# Fitting a nanobody to a YchJ family protein

A binding site that mixes aromatic and aliphatic side chains with polar and charged ones poses a chemical problem: a binder must cover the nonpolar surface without stripping water from polar groups and leaving them unpaired. Here that site belonged to a YchJ family protein from an uncultured Ilyobacter species, and the binder was a 124-residue nanobody. All structures and binding outcomes described here were computed, and none was measured.

Target sequence: MTVCPCKSGKKYEECCKKYIKGTLLPPTAELLMRSRYTAYTIGDIDYILETHDPETVSDISRDTVLAWSESSKWQGLEIVNIKSGKVRDKKGIVEFKVYYTVEEKNQVHHERSQFIKTKGRWYYHGWAK

Starting nanobody: QVQLQESGGGLVQTGGSLRLSCKASGRTFLDYVMAWSRQAPGKQREFVASILPVPSLKYYSGSVKGRFTVSRDNAKETVYLQMNDLKPEDSAVYYCAAQRLSFFAFSRDRFDYWGRGTQVTVSS

Predicted complex (target, then binder):
Amino acid sequence: MTVCPCKSGKKYEECCKKYIKGTLLPPTAELLMRSRYTAYTIGDIDYILETHDPETVSDISRDTVLAWSESSKWQGLEIVNIKSGKVRDKKGIVEFKVYYTVEEKNQVHHERSQFIKTKGRWYYHGWAK
Amino acid sequence: QVQLQESGGGLVQTGGSLRLSCKASGRTFLDYVMAWSRQAPGKQREFVASILPVPSLKYYSGSVKGRFTVSRDNAKETVYLQMNDLKPEDSAVYYCAAQRLSFFAFSRDRFDYWGRGTQVTVSS
């Protein structure tokens, strides 16, 4: 039994796996955020690129994303706040904290992120204004 | 938001060495990929080296690979460029640059913040 890395309290198989494997699309910005975090913890870089805003994904260096994913010890995800991003919305903001270890030191990445829904699919856009 | 201050430039003879420093302030240093670029008179700014915060991965342009070493001290919020075996074509204004990490995205080629630069002059 493996609890989902995203800290939802559900098993991975009942939480992020269906989104990462592509059997279902995440219906909300929060679920996309959780699935992208989980994908980082397991090194599924294809999922990260496929769910990034298509207008800016060409800026992303695959090898640096992979190296980041592999070099950090991921400790958890905390969803701090959600503004919109529900099933019927086209935009949403998810504020989150990622806890991780680098060079034996605990770190926190705190981000307030914009998500957008285009043609029925949620994408990570970047930092919210 | 982020301010970058380069230091360590100067005049050096061919074959010599210099160490550049760039102090970052204003936000958490681990939020940033740090880089060095340079611009010689009449030429376009060109990439020199970059270093990620986690896991401190490093990238170099072909013209400096093997001669220059980028490093960072996260506790001092400082990035360094050790330049060895310097050549006249290395003469330029060297700029420190930074890109704010999006947790799930990182661009190799685009930087949001730039320092004012420090002059490096390599004499024959």

Residues are numbered sequentially along each chain, without an antibody numbering scheme. The nanobody met the target through its CDR2 and CDR3 loops. Each trial made one or more replacements in the incumbent, the best design so far, and was compared with it.

## 1. Position 104

The first trial changed CDR3 phenylalanine 104 to glutamate. The ring had rested against the target's Met33, Arg36, Tyr37, Tyr40, Ile48 and Tyr124. The replacement was predicted to weaken binding and was dropped. Glutamate formed a salt bridge with Arg36 but lost Tyr37, Tyr40 and Ile48. The ion pair probably could not repay the cost of placing a charge in largely nonpolar surroundings.

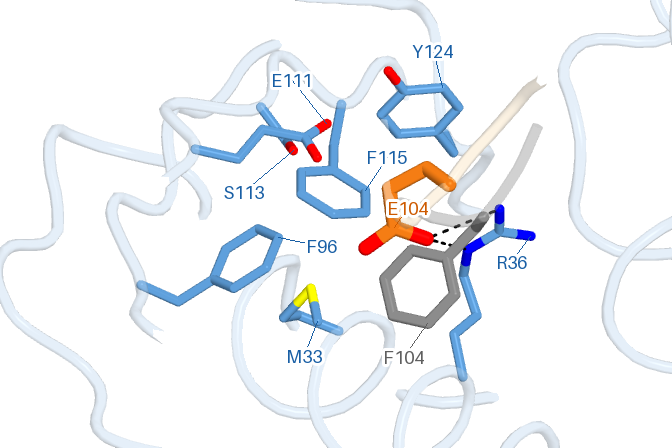
Phenylalanine 104 to glutamate near target Met33, Arg36 and Tyr124, with the old side chain gray, the new one orange and target residues blue. Here and below, any dashes link polar atoms that lie close in one sampled model; the description keeps to bonds found in a majority of the models.

## 2. Position 100

CDR3 arginine 100, which lay against the target's Trp127, was changed to leucine. Predicted affinity stayed about level, so arginine remained. Leucine touched the same tryptophan, suggesting that this contact did not depend on a positive charge.

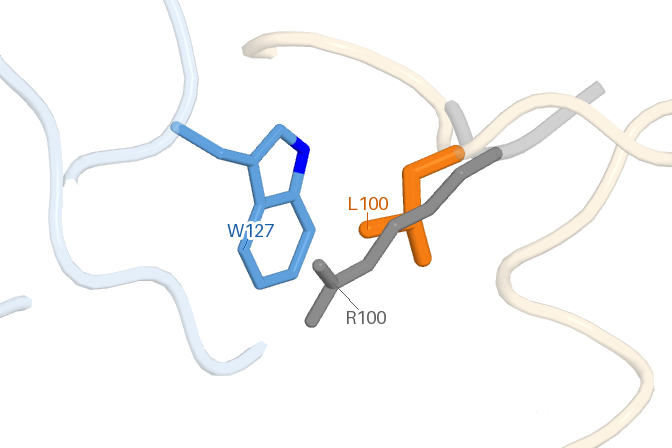
Arginine 100 to leucine beside target Trp127.

## 3. Position 103

This trial changed CDR3 phenylalanine 103 to arginine. The ring had occupied a pocket lined by the target's Tyr37, Tyr40, Trp74, Phe96, Val98 and His109. The calculation strongly disfavored the replacement, and the incumbent stood. No reliable bound arrangement emerged, so new contacts could not be assigned. Burying a strongly hydrated charge among these side chains was the likely difficulty.

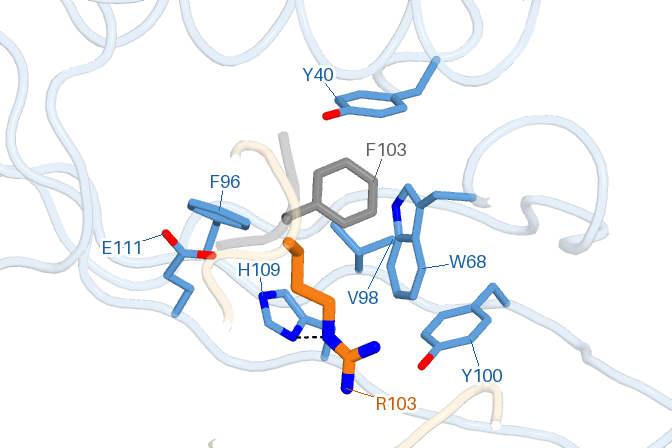
Phenylalanine 103 to arginine, with target Tyr40, Trp68, Phe96, Val98 and Glu111.

## 4. Position 55

In CDR2, proline 55 was changed to serine. The proline had made no consistent contact with the target. Predicted binding was essentially unchanged, and proline stayed. Serine found no lasting partner either, as might be expected at a position outside the interface.

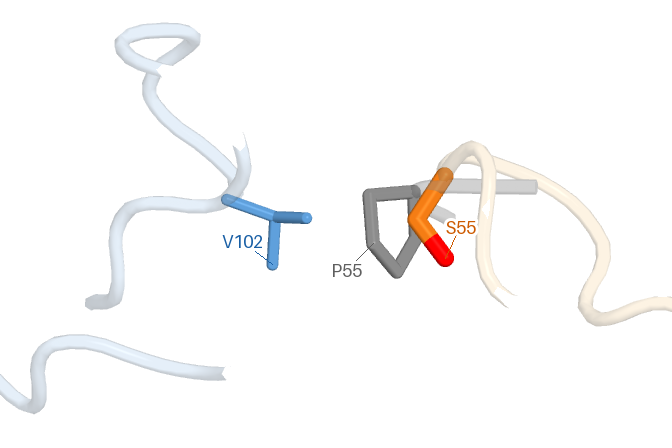
Proline 55 to serine near target Val102, with the old binder superimposed on the new pose.

## 5. Position 56

The next replacement was CDR2 serine 56 to threonine. The serine had hydrogen-bonded to the target's Glu103. The calculation showed no clear preference, leaving serine in place. Threonine made no persistent contact, so the lost bond had apparently contributed little, perhaps because water could substitute for it.

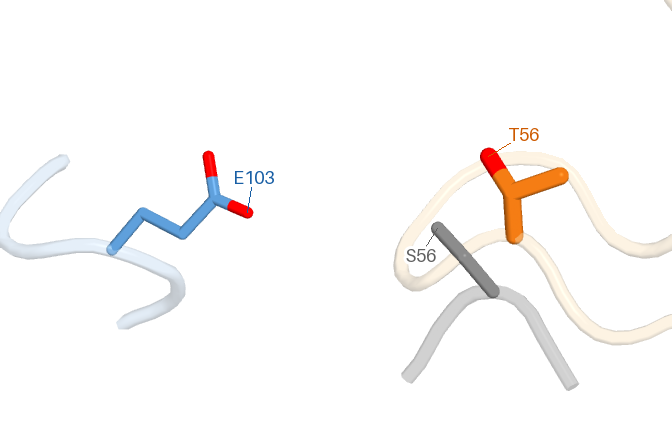
Serine 56 to threonine near target Glu103.

## 6. Position 101

CDR3 leucine 101 was changed to phenylalanine. Its side chain had touched the target's Trp68, and its backbone had hydrogen-bonded to Trp127. There was no appreciable predicted gain or loss, and leucine was retained. Phenylalanine preserved both interactions and also reached the target's His109. Either nonpolar side chain seemed adequate for covering Trp68.

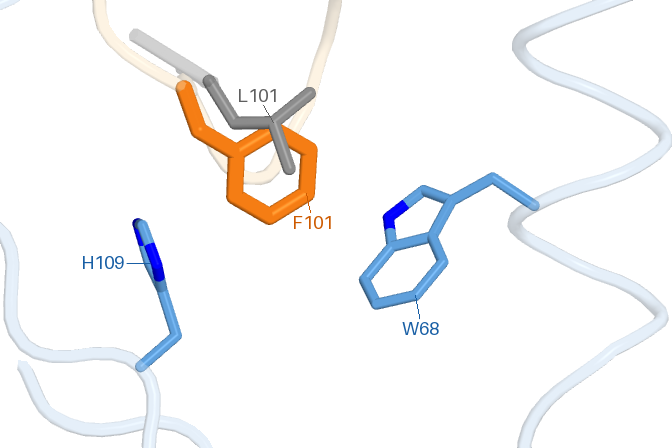
Leucine 101 to phenylalanine beside target Trp68 and His109.

## 7. Positions 57, 102 and 103

Three replacements came together: leucine 57 to lysine in CDR2, and serine 102 to glutamine and phenylalanine 103 to leucine in CDR3. Leu57 had grazed the target's Ala67, Ser102 had hydrogen-bonded to its Tyr124, and Phe103 had filled the aromatic pocket. Predicted affinity decreased, and all three were discarded.

Lys57 met the target's Trp68 and hydrogen-bonded to Ser71, while Gln102 lay against Tyr124 and Trp127 without the old hydrogen bond. Leu103 no longer reached the target's Tyr37, Tyr40 or Trp74. An underfilled pocket was a plausible cause, though no single replacement could be blamed.

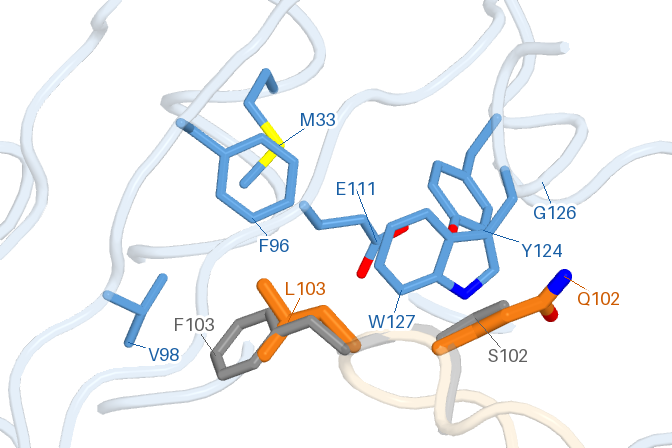
Phenylalanine 103 to leucine and serine 102 to glutamine, with target Phe96, Val98, Glu111, Tyr124 and Trp127.

## 8. Positions 104, 105 and 106

This trial changed phenylalanine 104 to glycine, alanine 105 to glycine and phenylalanine 106 to leucine, all in CDR3. Phe104 had made broad contact around the target's Arg36 and Tyr40, Ala105 had touched its Ile60, and Phe106 its Thr64. The combination was predicted to strengthen binding and became the incumbent.

Gly104 gave up the ring contacts but formed a backbone hydrogen bond to the target's His52, and Gly105 only brushed the surface. Leu106 kept the Thr64 contact and a backbone pairing with target Ser61, while the backbone of Phe103 gained a bond to target Arg36. A slimmer, more flexible loop may have settled more closely, although the credit belonged to the set. Since the ring at 104 was dispensable here, glutamate's earlier predicted loss more likely reflected its charge.

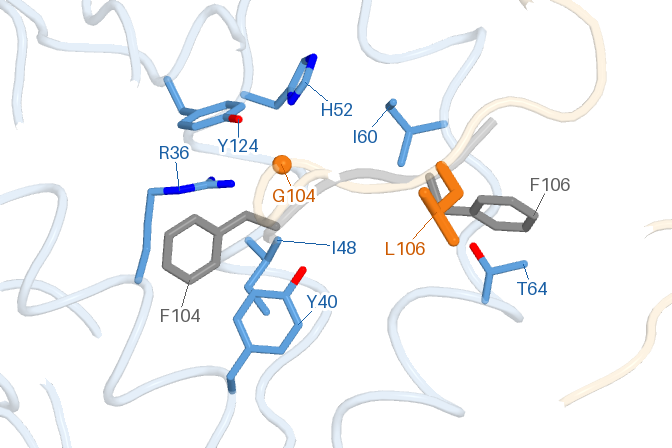
Phenylalanine 104 to glycine and phenylalanine 106 to leucine, with target Arg36, Tyr40, His52, Ile60 and Thr64.

## 9. Position 54

CDR2 valine 54, in contact with the target's Val102 and Gln107, was changed to isoleucine. Predicted affinity held steady, and valine stayed. Isoleucine also reached the target's Tyr100, while the nanobody's Phe103 lost its backbone bond to Arg36. These differences may have offset each other, or both may have been minor.

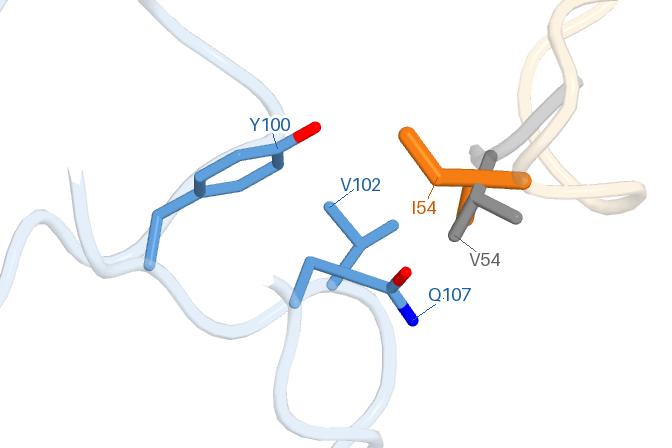
Valine 54 to isoleucine beside target Tyr100, Val102 and Gln107.

## 10. Position 102

Here CDR3 serine 102, hydrogen-bonded to the target's Tyr124, was changed to threonine. The replacement was neutral in the calculation and was not kept. Threonine leaned on the target's Trp127 instead, and neighboring Leu101 lost its backbone bond to that residue. Neither hydrogen bond appeared essential.

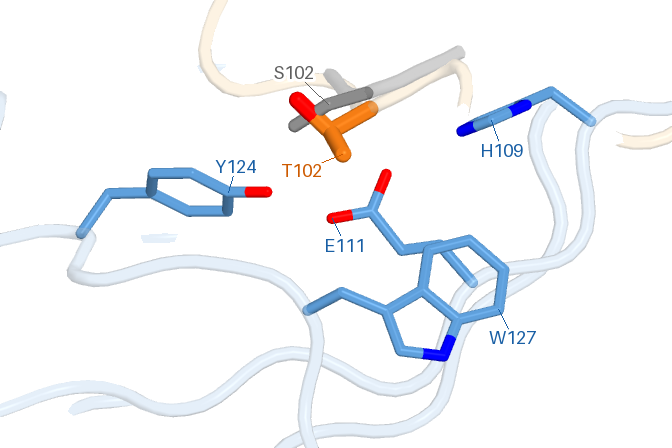
Serine 102 to threonine, with target Glu111, Tyr124 and Trp127.

## 11. Position 103

Phenylalanine 103 was changed to tryptophan. In this incumbent, its contacts in the target pocket also included Met33 and Trp68. The two designs were predicted to bind comparably, so phenylalanine remained. Tryptophan kept most of those neighbors, exchanging His109 for Tyr124 and losing the backbone bond to Arg36. The pocket seemed to accept a larger aromatic ring without rewarding it.

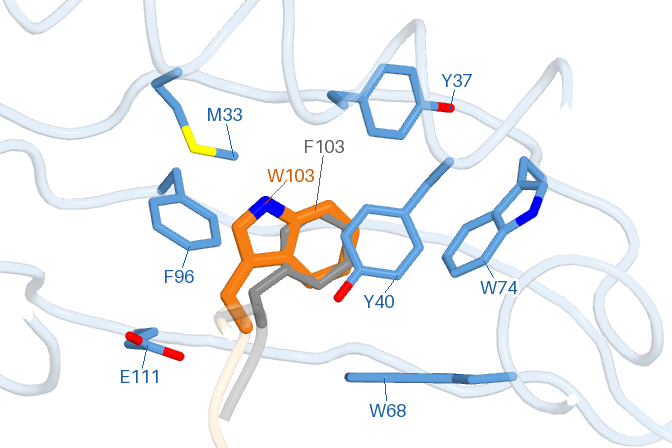
Phenylalanine 103 to tryptophan among target Met33, Tyr37, Tyr40, Trp68, Trp74 and Phe96.

## 12. Position 100

The nanobody's arginine 100, still against the target's Trp127, was changed to tyrosine. Predicted affinity scarcely moved, and arginine stayed. Tyrosine touched the target's Glu111 and Trp127 and hydrogen-bonded to the His110 backbone, but the nanobody's Leu101 lost its His109 contact and its bond to Trp127. Together with the leucine variant, this suggested a permissive position.

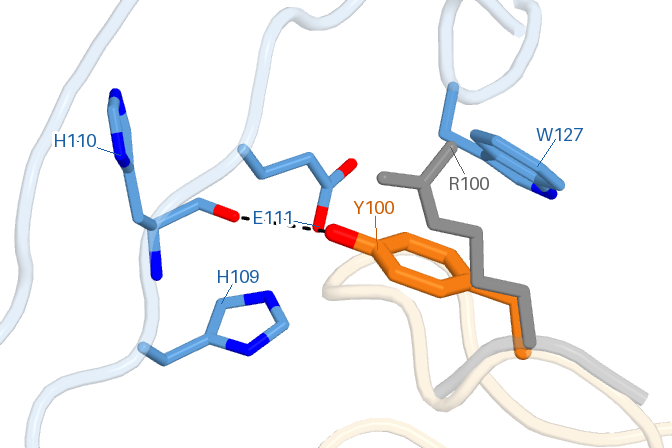
Arginine 100 to tyrosine, with target His109, His110, Glu111 and Trp127.

## 13. Position 57

CDR2 leucine 57, by then resting on the target's Ala67, was changed to isoleucine. Predicted affinity increased, and this design became the incumbent. Isoleucine contacted the target's Ser71 and Val102 instead, and the nanobody's Leu52 came against Trp68. Because the two side chains are isomers, the likely explanation was shape: branching nearer the backbone may have let CDR2 fit more snugly.

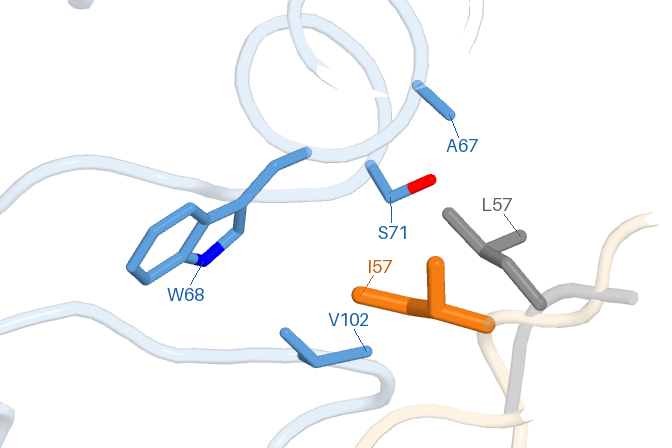
Leucine 57 to isoleucine, with target Ala67, Trp68, Ser71 and Val102.

## 14. Position 108

This trial changed CDR3 arginine 108 to leucine. The arginine had touched the target's Ser61 and formed a salt bridge with Asp63. The calculation favored the replacement, which was carried forward. Leucine kept the Ser61 contact without the salt bridge, and the nanobody's Val54 gained contact with the target's Tyr100. The contacts did not clearly explain the result, although an ion pair exposed to water often contributes little.

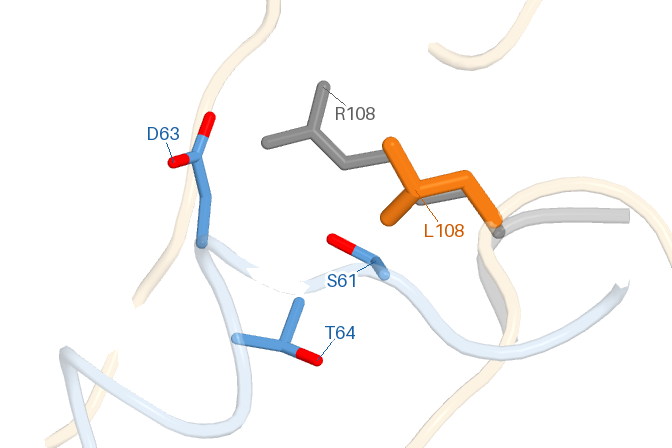
Arginine 108 to leucine near target Ser61, Asp63 and Thr64.

## 15. Position 101

Leucine 101 was changed to proline. The leucine had covered the target's Trp68 and His109, with its backbone bonded to Trp127. A large predicted loss followed, and the incumbent stood. Proline kept the backbone bond but lost both side-chain contacts. Elsewhere, the nanobody's Leu52, Val54 and Ser102 lost interactions with the target's Trp68, Tyr100 and Tyr124, respectively. Proline was probably too short to reach as leucine and phenylalanine had, and its constrained backbone may have disturbed the fit of both loops.

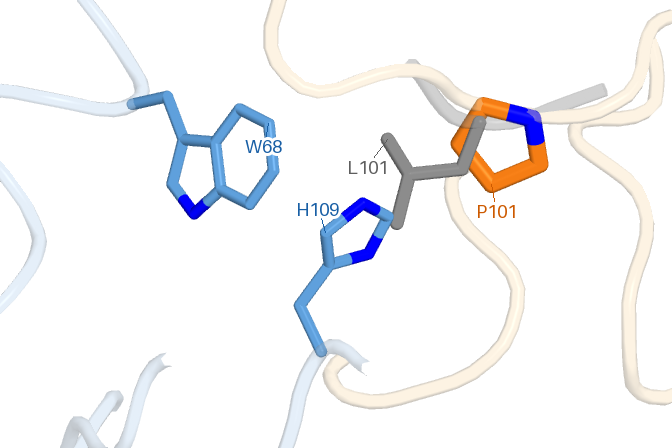
Leucine 101 to proline beside target Trp68 and His109.

## 16. Position 105

CDR3 glycine 105, in light contact with the target's Tyr40, Ile60 and Val65, was changed to alanine, its starting identity. Predicted binding was about the same, so glycine stayed. Alanine touched the target's Tyr124, the nanobody's Ser102 switched its hydrogen bond from Tyr124 to Trp127, and Phe103 lost backbone bonds to Arg36 and Tyr40. This suggested that the predicted gain in trial 8 owed more to position 104, position 106 or both.

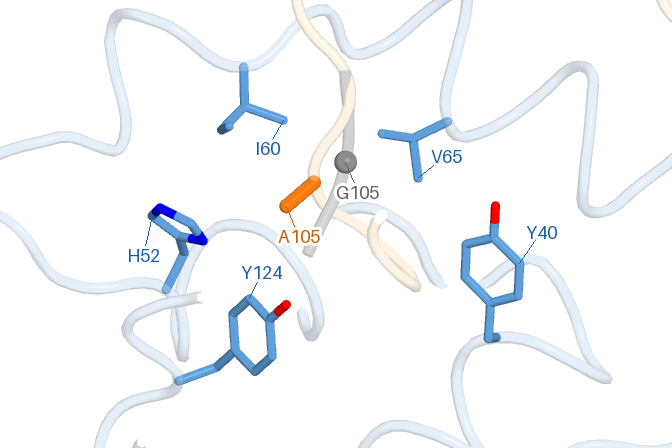
Glycine 105 to alanine, with target Tyr40, Ile60, Val65 and Tyr124.

## The resulting design

The best design was the incumbent from trial 14, which differed from the start by Ile57, Gly104, Gly105, Leu106 and Leu108. It was predicted to bind far more strongly than the starting nanobody, with a confidently modelled interface.

Final nanobody: QVQLQESGGGLVQTGGSLRLSCKASGRTFLDYVMAWSRQAPGKQREFVASILPVPSIKYYSGSVKGRFTVSRDNAKETVYLQMNDLKPEDSAVYYCAAQRLSFGGLSLDRFDYWGRGTQVTVSS

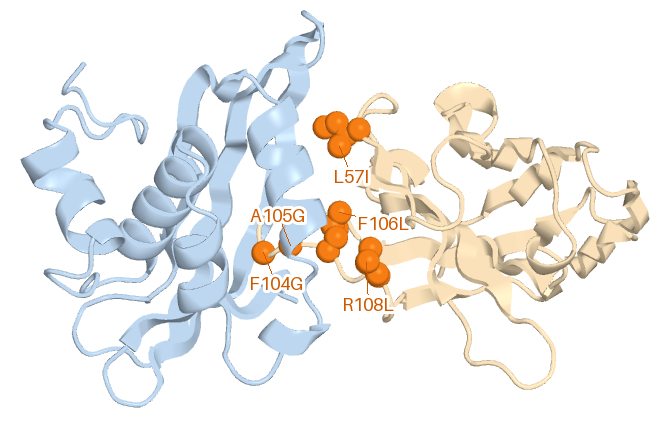
The final complex, with the target pale blue, the nanobody pale orange and side chains that differ from the start as orange spheres.

## What the predictions favored

The predictions favored an aromatic anchor at nanobody position 103, either phenylalanine or tryptophan, in the pocket around the target's Tyr37, Tyr40, Trp74, Phe96 and Val98. At 101 they favored a nonpolar side chain long enough to cover the target's Trp68, such as leucine or phenylalanine.

Beyond the anchor, the preferred loop combined glycine at 104, glycine or alanine at 105 and leucine at 106, with its backbone bonded to the target's His52 and Ser61. Leucine was preferred to a salt-bridging arginine at 108. In CDR2, isoleucine at 57 suited the surface around the target's Trp68, Ser71 and Val102. Nanobody positions 54, 55, 56, 100 and 102 tolerated the single replacements tried.

The predictions argued against arginine at 103, glutamate at 104 and proline at 101. Overall, they favored a binder that filled the aromatic pocket, covered the target's Trp68 and kept charge out of that nonpolar center.